Editing a helical minibinder against a Succinimonas YchJ family protein

The starting design was a 78-residue minibinder that lay with two helices against a YchJ family protein from Succinimonas. All structures and outcomes here came from computational prediction, and no binding was measured.

Target, possibly one domain of the protein: MQKYDLSKCPCGSGRSYAECCAGLHNGTRQAETPLELLRGRYTAYALLNGDYIKASWHPDYCPNMPARLMVADYKKIKLTGLIVIREEITGDRGMVEYQARLRIGARFDCIHEIANYVKTEGKWYYTDGELVR

Starting binder: NEIEEIKRILNKLEGVIEKLMAFVQVAKAEVIERMDESDDEEEEEEDAEELLPLVIAFHELQQDFSRVRRMLRELDEQ

Backbone model:
């Protein structure tokens, strides 16, 4: 069973995956804002693209683990929605507050994060974040 | 001095977090493997109940790891 219908990007932008996050994942374009990077990373988790998760994580902050393990959980997790609350950009620093809704079996939960980003040598990276309870 | 002691504590904490992440990752992998091999709906629901808190804990540990690295970087810039 296909878990996601890619005629709409899982990130909820309203565009198809091919016209939205695919270019970020295949390297033909770069995220121009923290929000675009968030959408790319969210969709990467959904599609089990650990390489993008690792490549988009700033190397000074990234956990030391194989790319495939960064997304392995998402084999059993359905991401059911991305809600962007706010984005703030100041020079080469950025922040996005978001909720990612998820389902495992019959159980539902939500990751609510204030995520930080930095632009280094013209490229945005995820650095770290804080979970909101 | 006080800053060097804080750095030493943060480096130790980083290592502890990495070990916890590895432990939780193994536990998650075992549950996922059971779910892959099962066709029993009640076993899958029980496995999902076991998996969810592990996923959340792993995410929290990743955030803690990254934050500790941020704190260390900020202290080095002083």

The binder's first helix met the target's helical Asp73 and Lys76. Its longer contact came from the second helix, which ran from the target's strand residues Ile104 and Arg107, past Ile111 and Leu131, to the loop around Tyr61. Each step edited the incumbent, the best binder so far, and was compared with it.

Step 1. For the p.Ala48Asp variant, predicted affinity fell relative to the incumbent. Ala48, in the second helix, had rested against target Ile104. The variant could not be placed reliably on the target, so its contacts were unknown, but a carboxylate would plausibly be a poor neighbor for that hydrocarbon side chain.

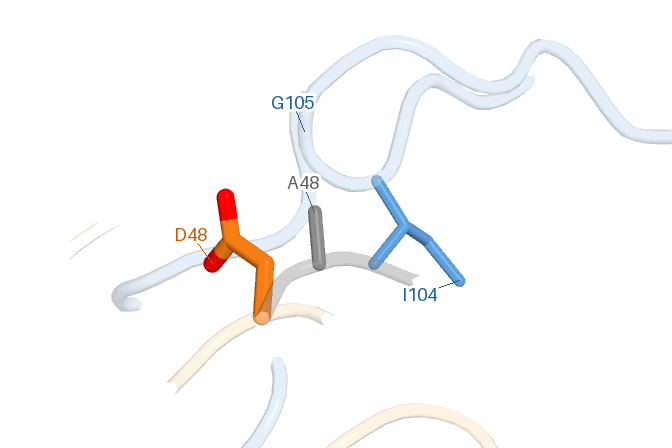
The p.Ala48Asp edit beside target Ile104 and Gly105, with the old side chain gray, the new one orange and target residues blue. Only one of the repeated predictions is pictured each time, with dashes for its possible hydrogen bonds; a bond that most other predictions lack is treated as absent in the text.

Step 2. For the p.Glu46Arg variant, we'd have expected binding on par with the incumbent's. Neither side chain at this second-helix position kept up contact with the target, which probably explained why reversing the charge mattered so little. The edit was not kept.

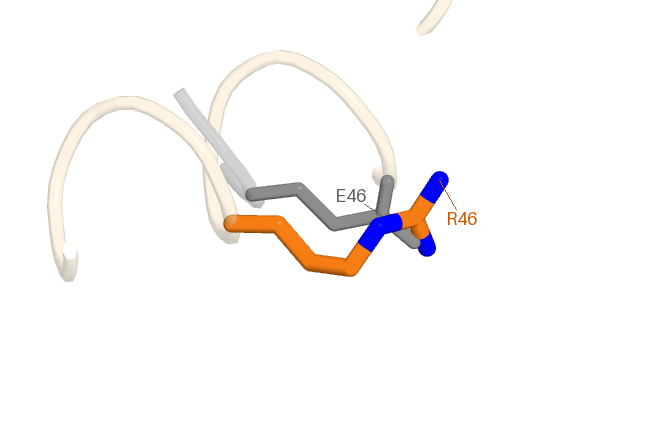
The p.Glu46Arg edit, with no target residue near enough to draw.

Step 3. What p.Glu49Lys + p.Ile56Phe + p.Phe65Arg did, basically, was boost predicted binding. All lay in the second helix. Ile56 had only grazed target Asp109, whereas the larger Phe56 covered Asp109 and Ile111. Phe65 had leaned on target Cys62 and Pro63; Arg65 instead hydrogen-bonded to the backbone of Tyr61 and Cys62, a natural role for arginine beside a loop. Lys49 gave up a salt bridge and put a like charge beside target Arg107, but binder Glu45 took over the bridge. No single edit could be credited, and all three entered the new incumbent.

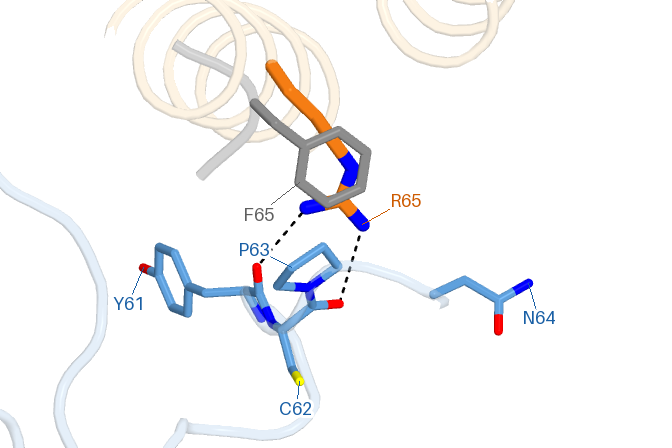
The p.Phe65Arg edit beside target Tyr61, Cys62, Pro63 and Asn64.

Step 4. The combination p.Lys49Glu + p.Gln63Lys + p.Ser66Arg was worth a look, because it severely impaired modelled binding. Lys49 had touched target Arg107, Gln63 had hydrogen-bonded to the backbone of target Gly129, and Ser66 had sat against target Asp128. No dependable arrangement of the complex emerged. Glu49 merely restored the starting residue, so the long cations at 63 and 66 were likelier culprits, though neither was isolated.

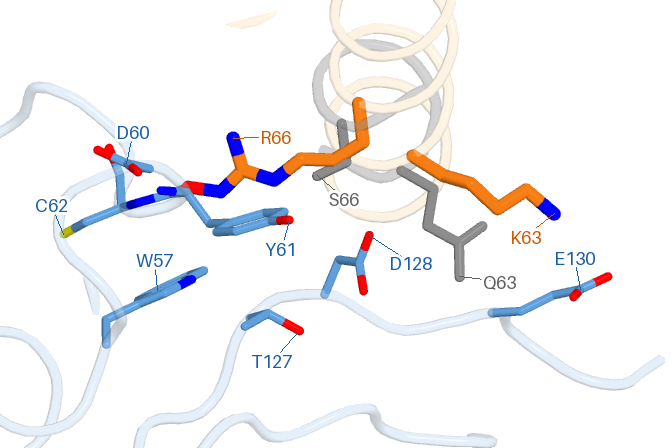
The p.Ser66Arg and p.Gln63Lys edits near target Tyr61, Asp128 and Glu130.

Step 5. With p.Gln63Arg, computed affinity dropped below the incumbent's. Arginine still lay along target Gly129 and Glu130, but lost glutamine's backbone hydrogen bond and its contact with target Leu131. Despite the acidic neighbor, no salt bridge formed there, suggesting that the charge bought little in return.

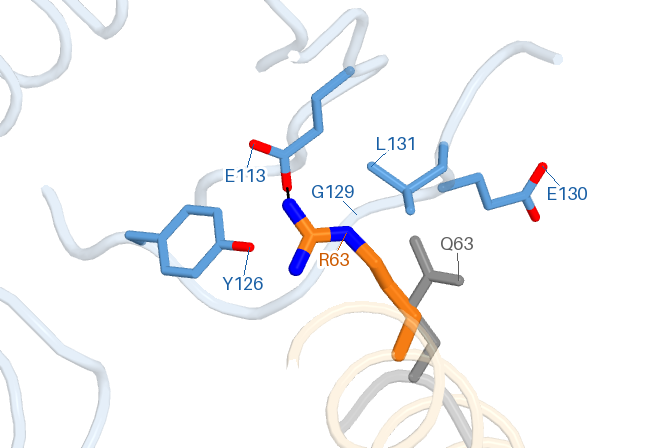
The p.Gln63Arg edit among target Glu113, Gly129, Glu130 and Leu131.

Step 6. For p.Met35Asp, we'd have expected much weaker binding than the incumbent's. Met35, in the first helix, had lain against target Lys76. Aspartate hardly reached it, and binder Ile32 lost its hold on that lysine too. Much of a lysine side chain is hydrocarbon, and covering that stem was probably methionine's job.

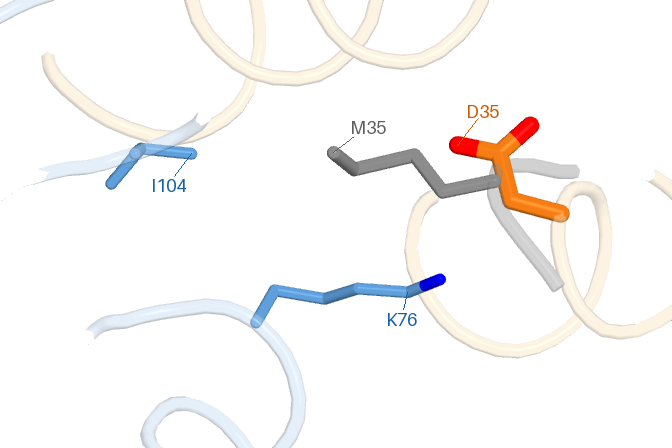
The p.Met35Asp edit near target Lys76 and Ile104.

Step 7. The effect of p.Met21Trp + p.Glu45Tyr + p.Arg65Ile was to reduce predicted binding. In the first helix, Trp21 reached target Pro63 and Met65, where methionine had only brushed Pro63. Tyr45 stayed against target Arg107 without glutamate's salt bridge, and Ile65, which has no side-chain donors, lost arginine's hydrogen bonds to the target loop. The polar losses may have outweighed the added packing, but the edits were not separated.

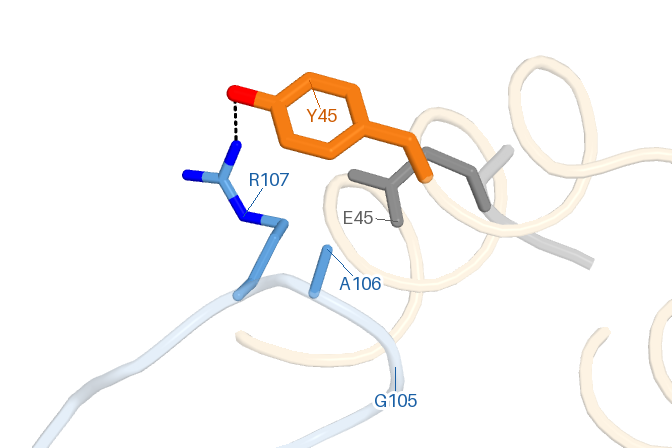
The p.Glu45Tyr edit beside target Gly105, Ala106 and Arg107.

Step 8. The p.Met35Arg edit deserved a look, because it sharply weakened modelled binding. Like aspartate, arginine scarcely met target Lys76, and binder Val55 also came away from target Asp73 and Ile77. Since both charges fared badly, losing methionine's nonpolar packing was a better explanation than repulsion alone.

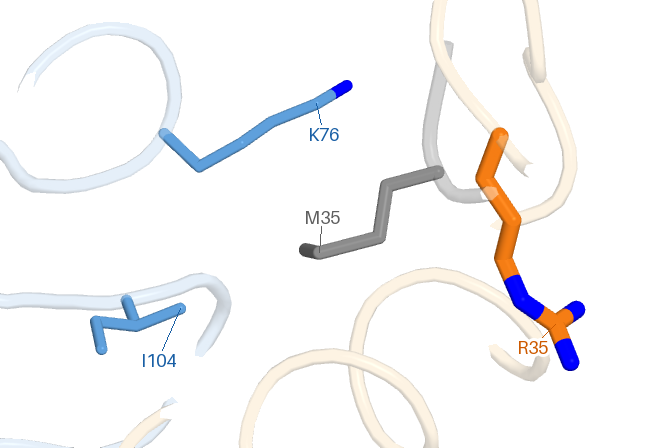
The p.Met35Arg edit near target Lys76 and Ile104.

Step 9. For the p.Asp36Phe variant, predicted affinity stayed level with the incumbent's. At this first-helix position, a salt bridge to target Lys76 gave way to a ring lying against Lys75 and Lys76. Packing apparently made up for the lost charge pair, and the incumbent kept Asp36.

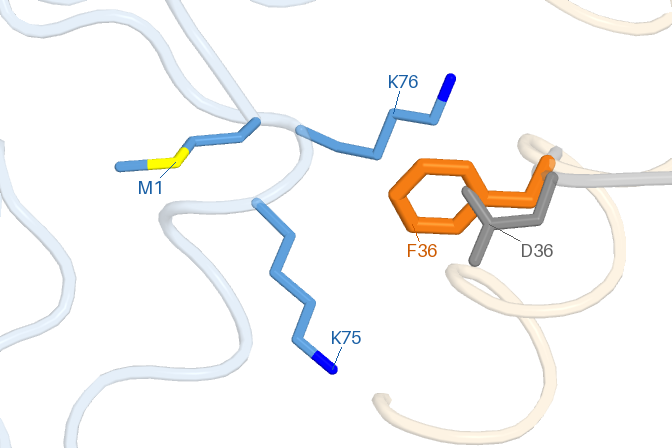
The p.Asp36Phe edit near target Lys75 and Lys76.

Step 10. For p.Lys49His + p.Leu52Met + p.Gln62Ala, we'd have expected binding much like the incumbent's. Histidine replaced the like-charge encounter with target Arg107 by a hydrogen bond. Met52 retained leucine's contacts with target Ile104 and Asp109 and added Leu102 and Arg107. Ala62 lost glutamine's faint touch on target Trp57 and Pro63, while binder Gln63 lost its backbone hydrogen bond. Gains and losses may have cancelled, and none of the edits was kept.

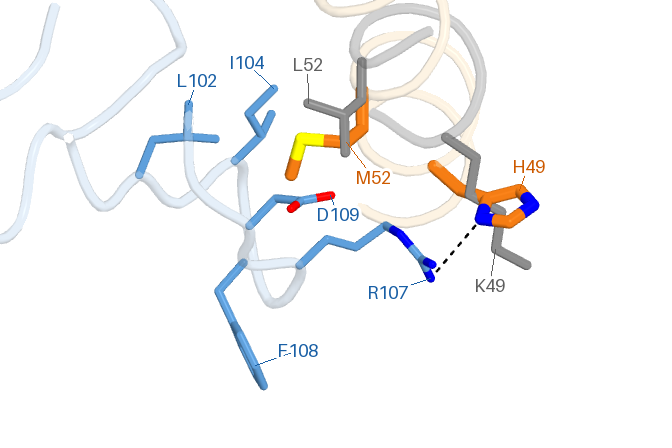
The p.Leu52Met and p.Lys49His edits near target Leu102, Ile104, Arg107 and Asp109.

Step 11. What p.Ala48Ser did was lower predicted binding. Serine kept alanine's contact with target Ile104 and even added a hydrogen bond to Arg107, so the local contacts did not explain the decline. Possibly a polar group was costly beside the isoleucine; serine also favors helices less than alanine does.

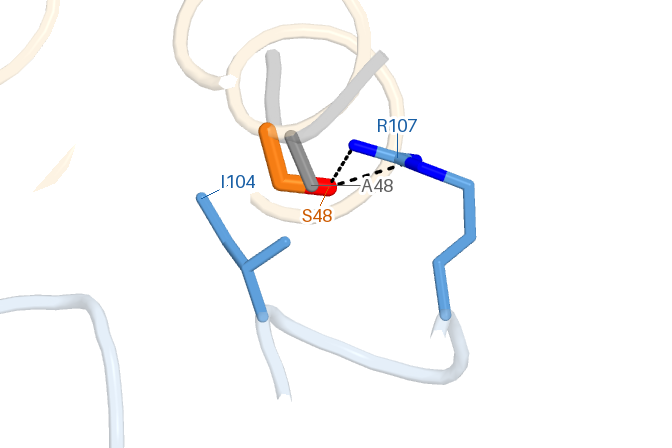
The p.Ala48Ser edit beside target Ile104 and Arg107.

Step 12. The set p.Phe56Val + p.Arg65Tyr + p.Arg67Asn merited a look, because it greatly impaired computed binding. Valine no longer reached target Asp109 and Ile111. Tyr65 leaned on target Pro63 in place of arginine's backbone hydrogen bonds, and Asn67 gave up a salt bridge to target Glu130 for a glancing contact with Asp128. Any of these losses could have contributed.

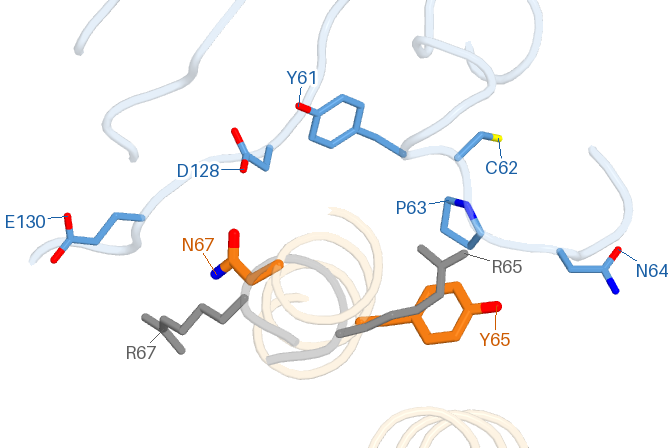
The p.Arg65Tyr and p.Arg67Asn edits near target Tyr61, Cys62, Pro63, Asp128 and Glu130.

Step 13. For the p.Leu51Glu + p.Gln63Ala + p.Arg67Met variant, predicted affinity fell far below the incumbent's. Leu51 had touched target Ile104, Gln63 had spanned target Gly129 to Leu131, and Arg67 had paired with target Glu130. The variant's position on the target was too uncertain to read contacts from. A charge beside Ile104, a truncated side chain and a neutralized arginine were all plausible causes.

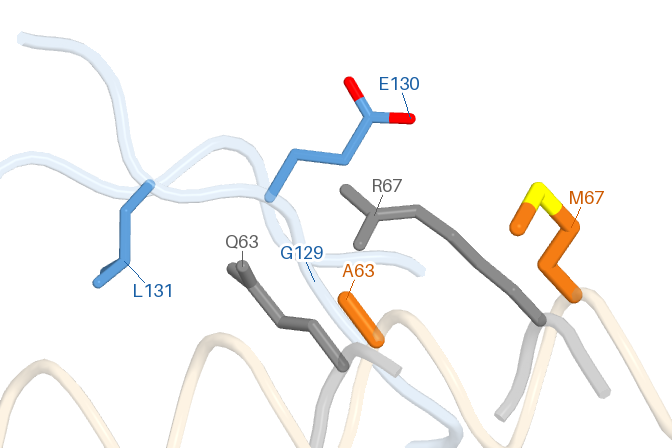
The p.Gln63Ala and p.Arg67Met edits near target Gly129, Glu130 and Leu131.

Step 14. For p.Gln63Met, we'd have expected stronger binding than the incumbent's. Methionine gave up the hydrogen bond to target Gly129 but stayed against Gly129, Glu130 and Leu131 and also reached Glu113. Binder Arg67 lost its salt bridge to target Glu130, while binder Arg73 gained one to target Asp60. Together with step 5, this suggested that the site rewarded an uncharged, flexible chain lying against Leu131. The variant became the incumbent.

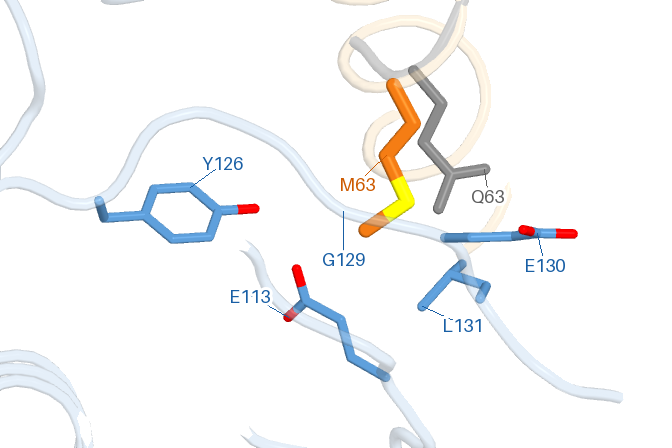
The p.Gln63Met edit among target Glu113, Gly129, Glu130 and Leu131.

Step 15. What p.Ile32Gln did, basically, was reduce modelled binding. This first-helix isoleucine had rested on target Lys76, whereas glutamine hydrogen-bonded to target Asp73. Binder Arg73 also lost its bridge to target Asp60. As at position 35, nonpolar cover for the lysine seemed the more valuable contribution.

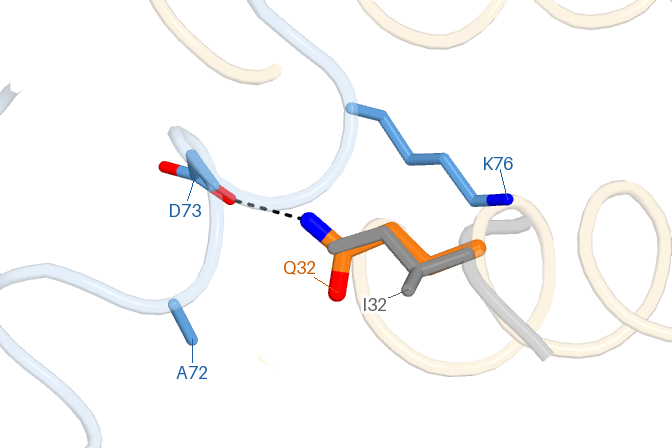
The p.Ile32Gln edit near target Ala72, Asp73 and Lys76.

Step 16. The p.Phe58Leu edit was worth a look, because it cut predicted binding steeply. Phe58, midway along the second helix, had pressed against target Met65. Leucine made no lasting target contact, and binder Gln62 lost touch with target Trp57. Being hydrophobic was apparently not enough without the ring's reach and broad face.

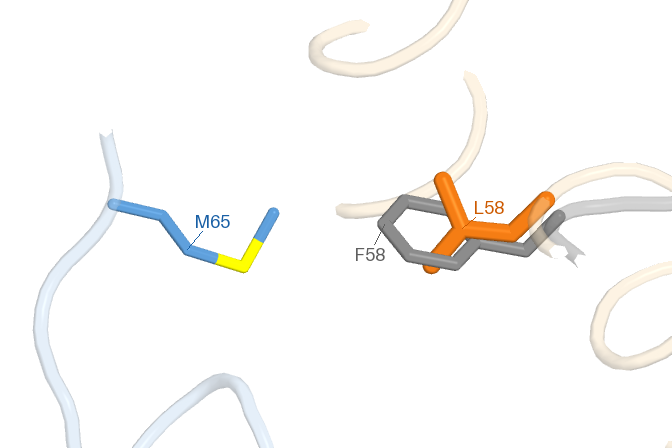
The p.Phe58Leu edit beside target Met65.

Step 17. For p.Ala48Asp, now made in the current incumbent, computed affinity fell heavily. Aspartate remained against target Ile104, as alanine had, while farther along the helix Met63 lost target Leu131. With steps 1 and 11, this pointed to a penalty for polarity beside Ile104, probably because polar groups must shed water to sit there.

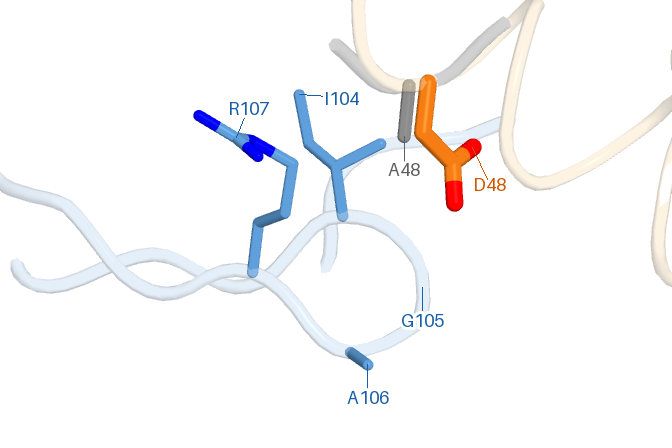
The p.Ala48Asp edit near target Ile104, Gly105, Ala106 and Arg107.

Step 18. For p.Ser66Gly, we'd have expected tighter binding than the incumbent's. Serine had sat against target Asp128; glycine only skimmed Tyr61 and Asp128, while binder His59 regained contact with target Ile111. The contacts did not clearly explain the gain, and glycine usually destabilizes helices, but removing the side chain may have let this helix settle closer. The edit was kept.

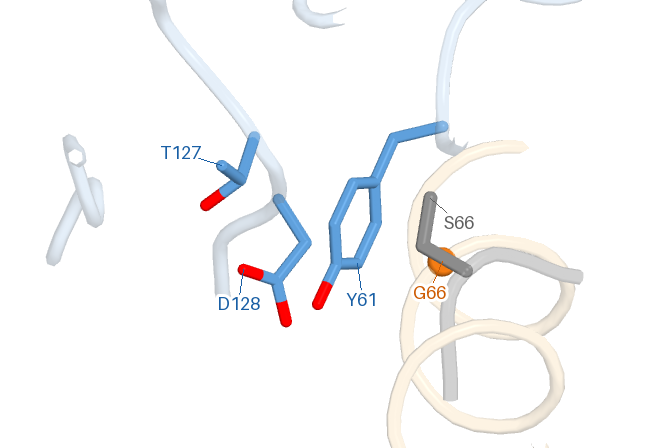
The p.Ser66Gly edit near target Tyr61, Thr127 and Asp128.

The best design overall carried p.Glu49Lys + p.Ile56Phe + p.Gln63Met + p.Phe65Arg + p.Ser66Gly. It was predicted to bind far better than the starting design, with a confidently modelled interface.

Final binder: NEIEEIKRILNKLEGVIEKLMAFVQVAKAEVIERMDESDDEEEEEEDAKELLPLVFAFHELQMDRGRVRRMLRELDEQ

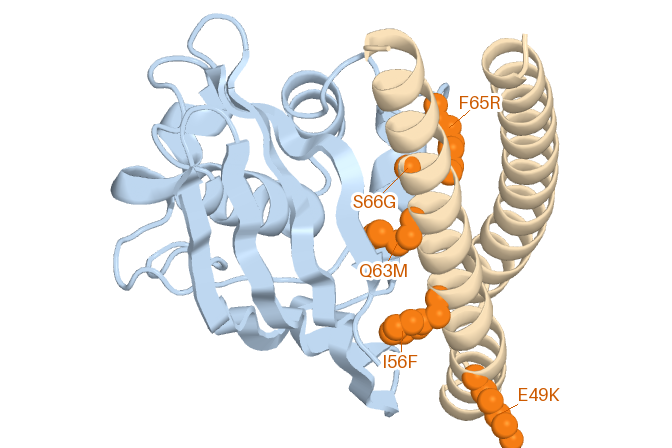
The final complex, with the target pale blue, the binder pale orange and side chains that differ from the start as orange spheres.

For this target, the predictions favored well-fitted nonpolar side chains at the main contacts: binder Ile32 and Met35 over target Lys76, small Ala48 against target Ile104, aromatic Phe58 against target Met65, and Met63 along target Gly129 to Leu131. At binder position 66 they favored glycine over serine. Binder Phe56 over target Ile111 and binder Arg65 bonding to the target's Tyr61 and Cys62 backbone also belonged to the favored design, although neither was tested alone. Binder positions 36 and 46 tolerated the substitutions tried.

The predictions disfavored either charge at binder position 35, polar residues at 32 and 48, a smaller aliphatic residue at 58, and arginine at 63. At 32 and 48, even a new hydrogen bond did not make up for replacing a nonpolar side chain.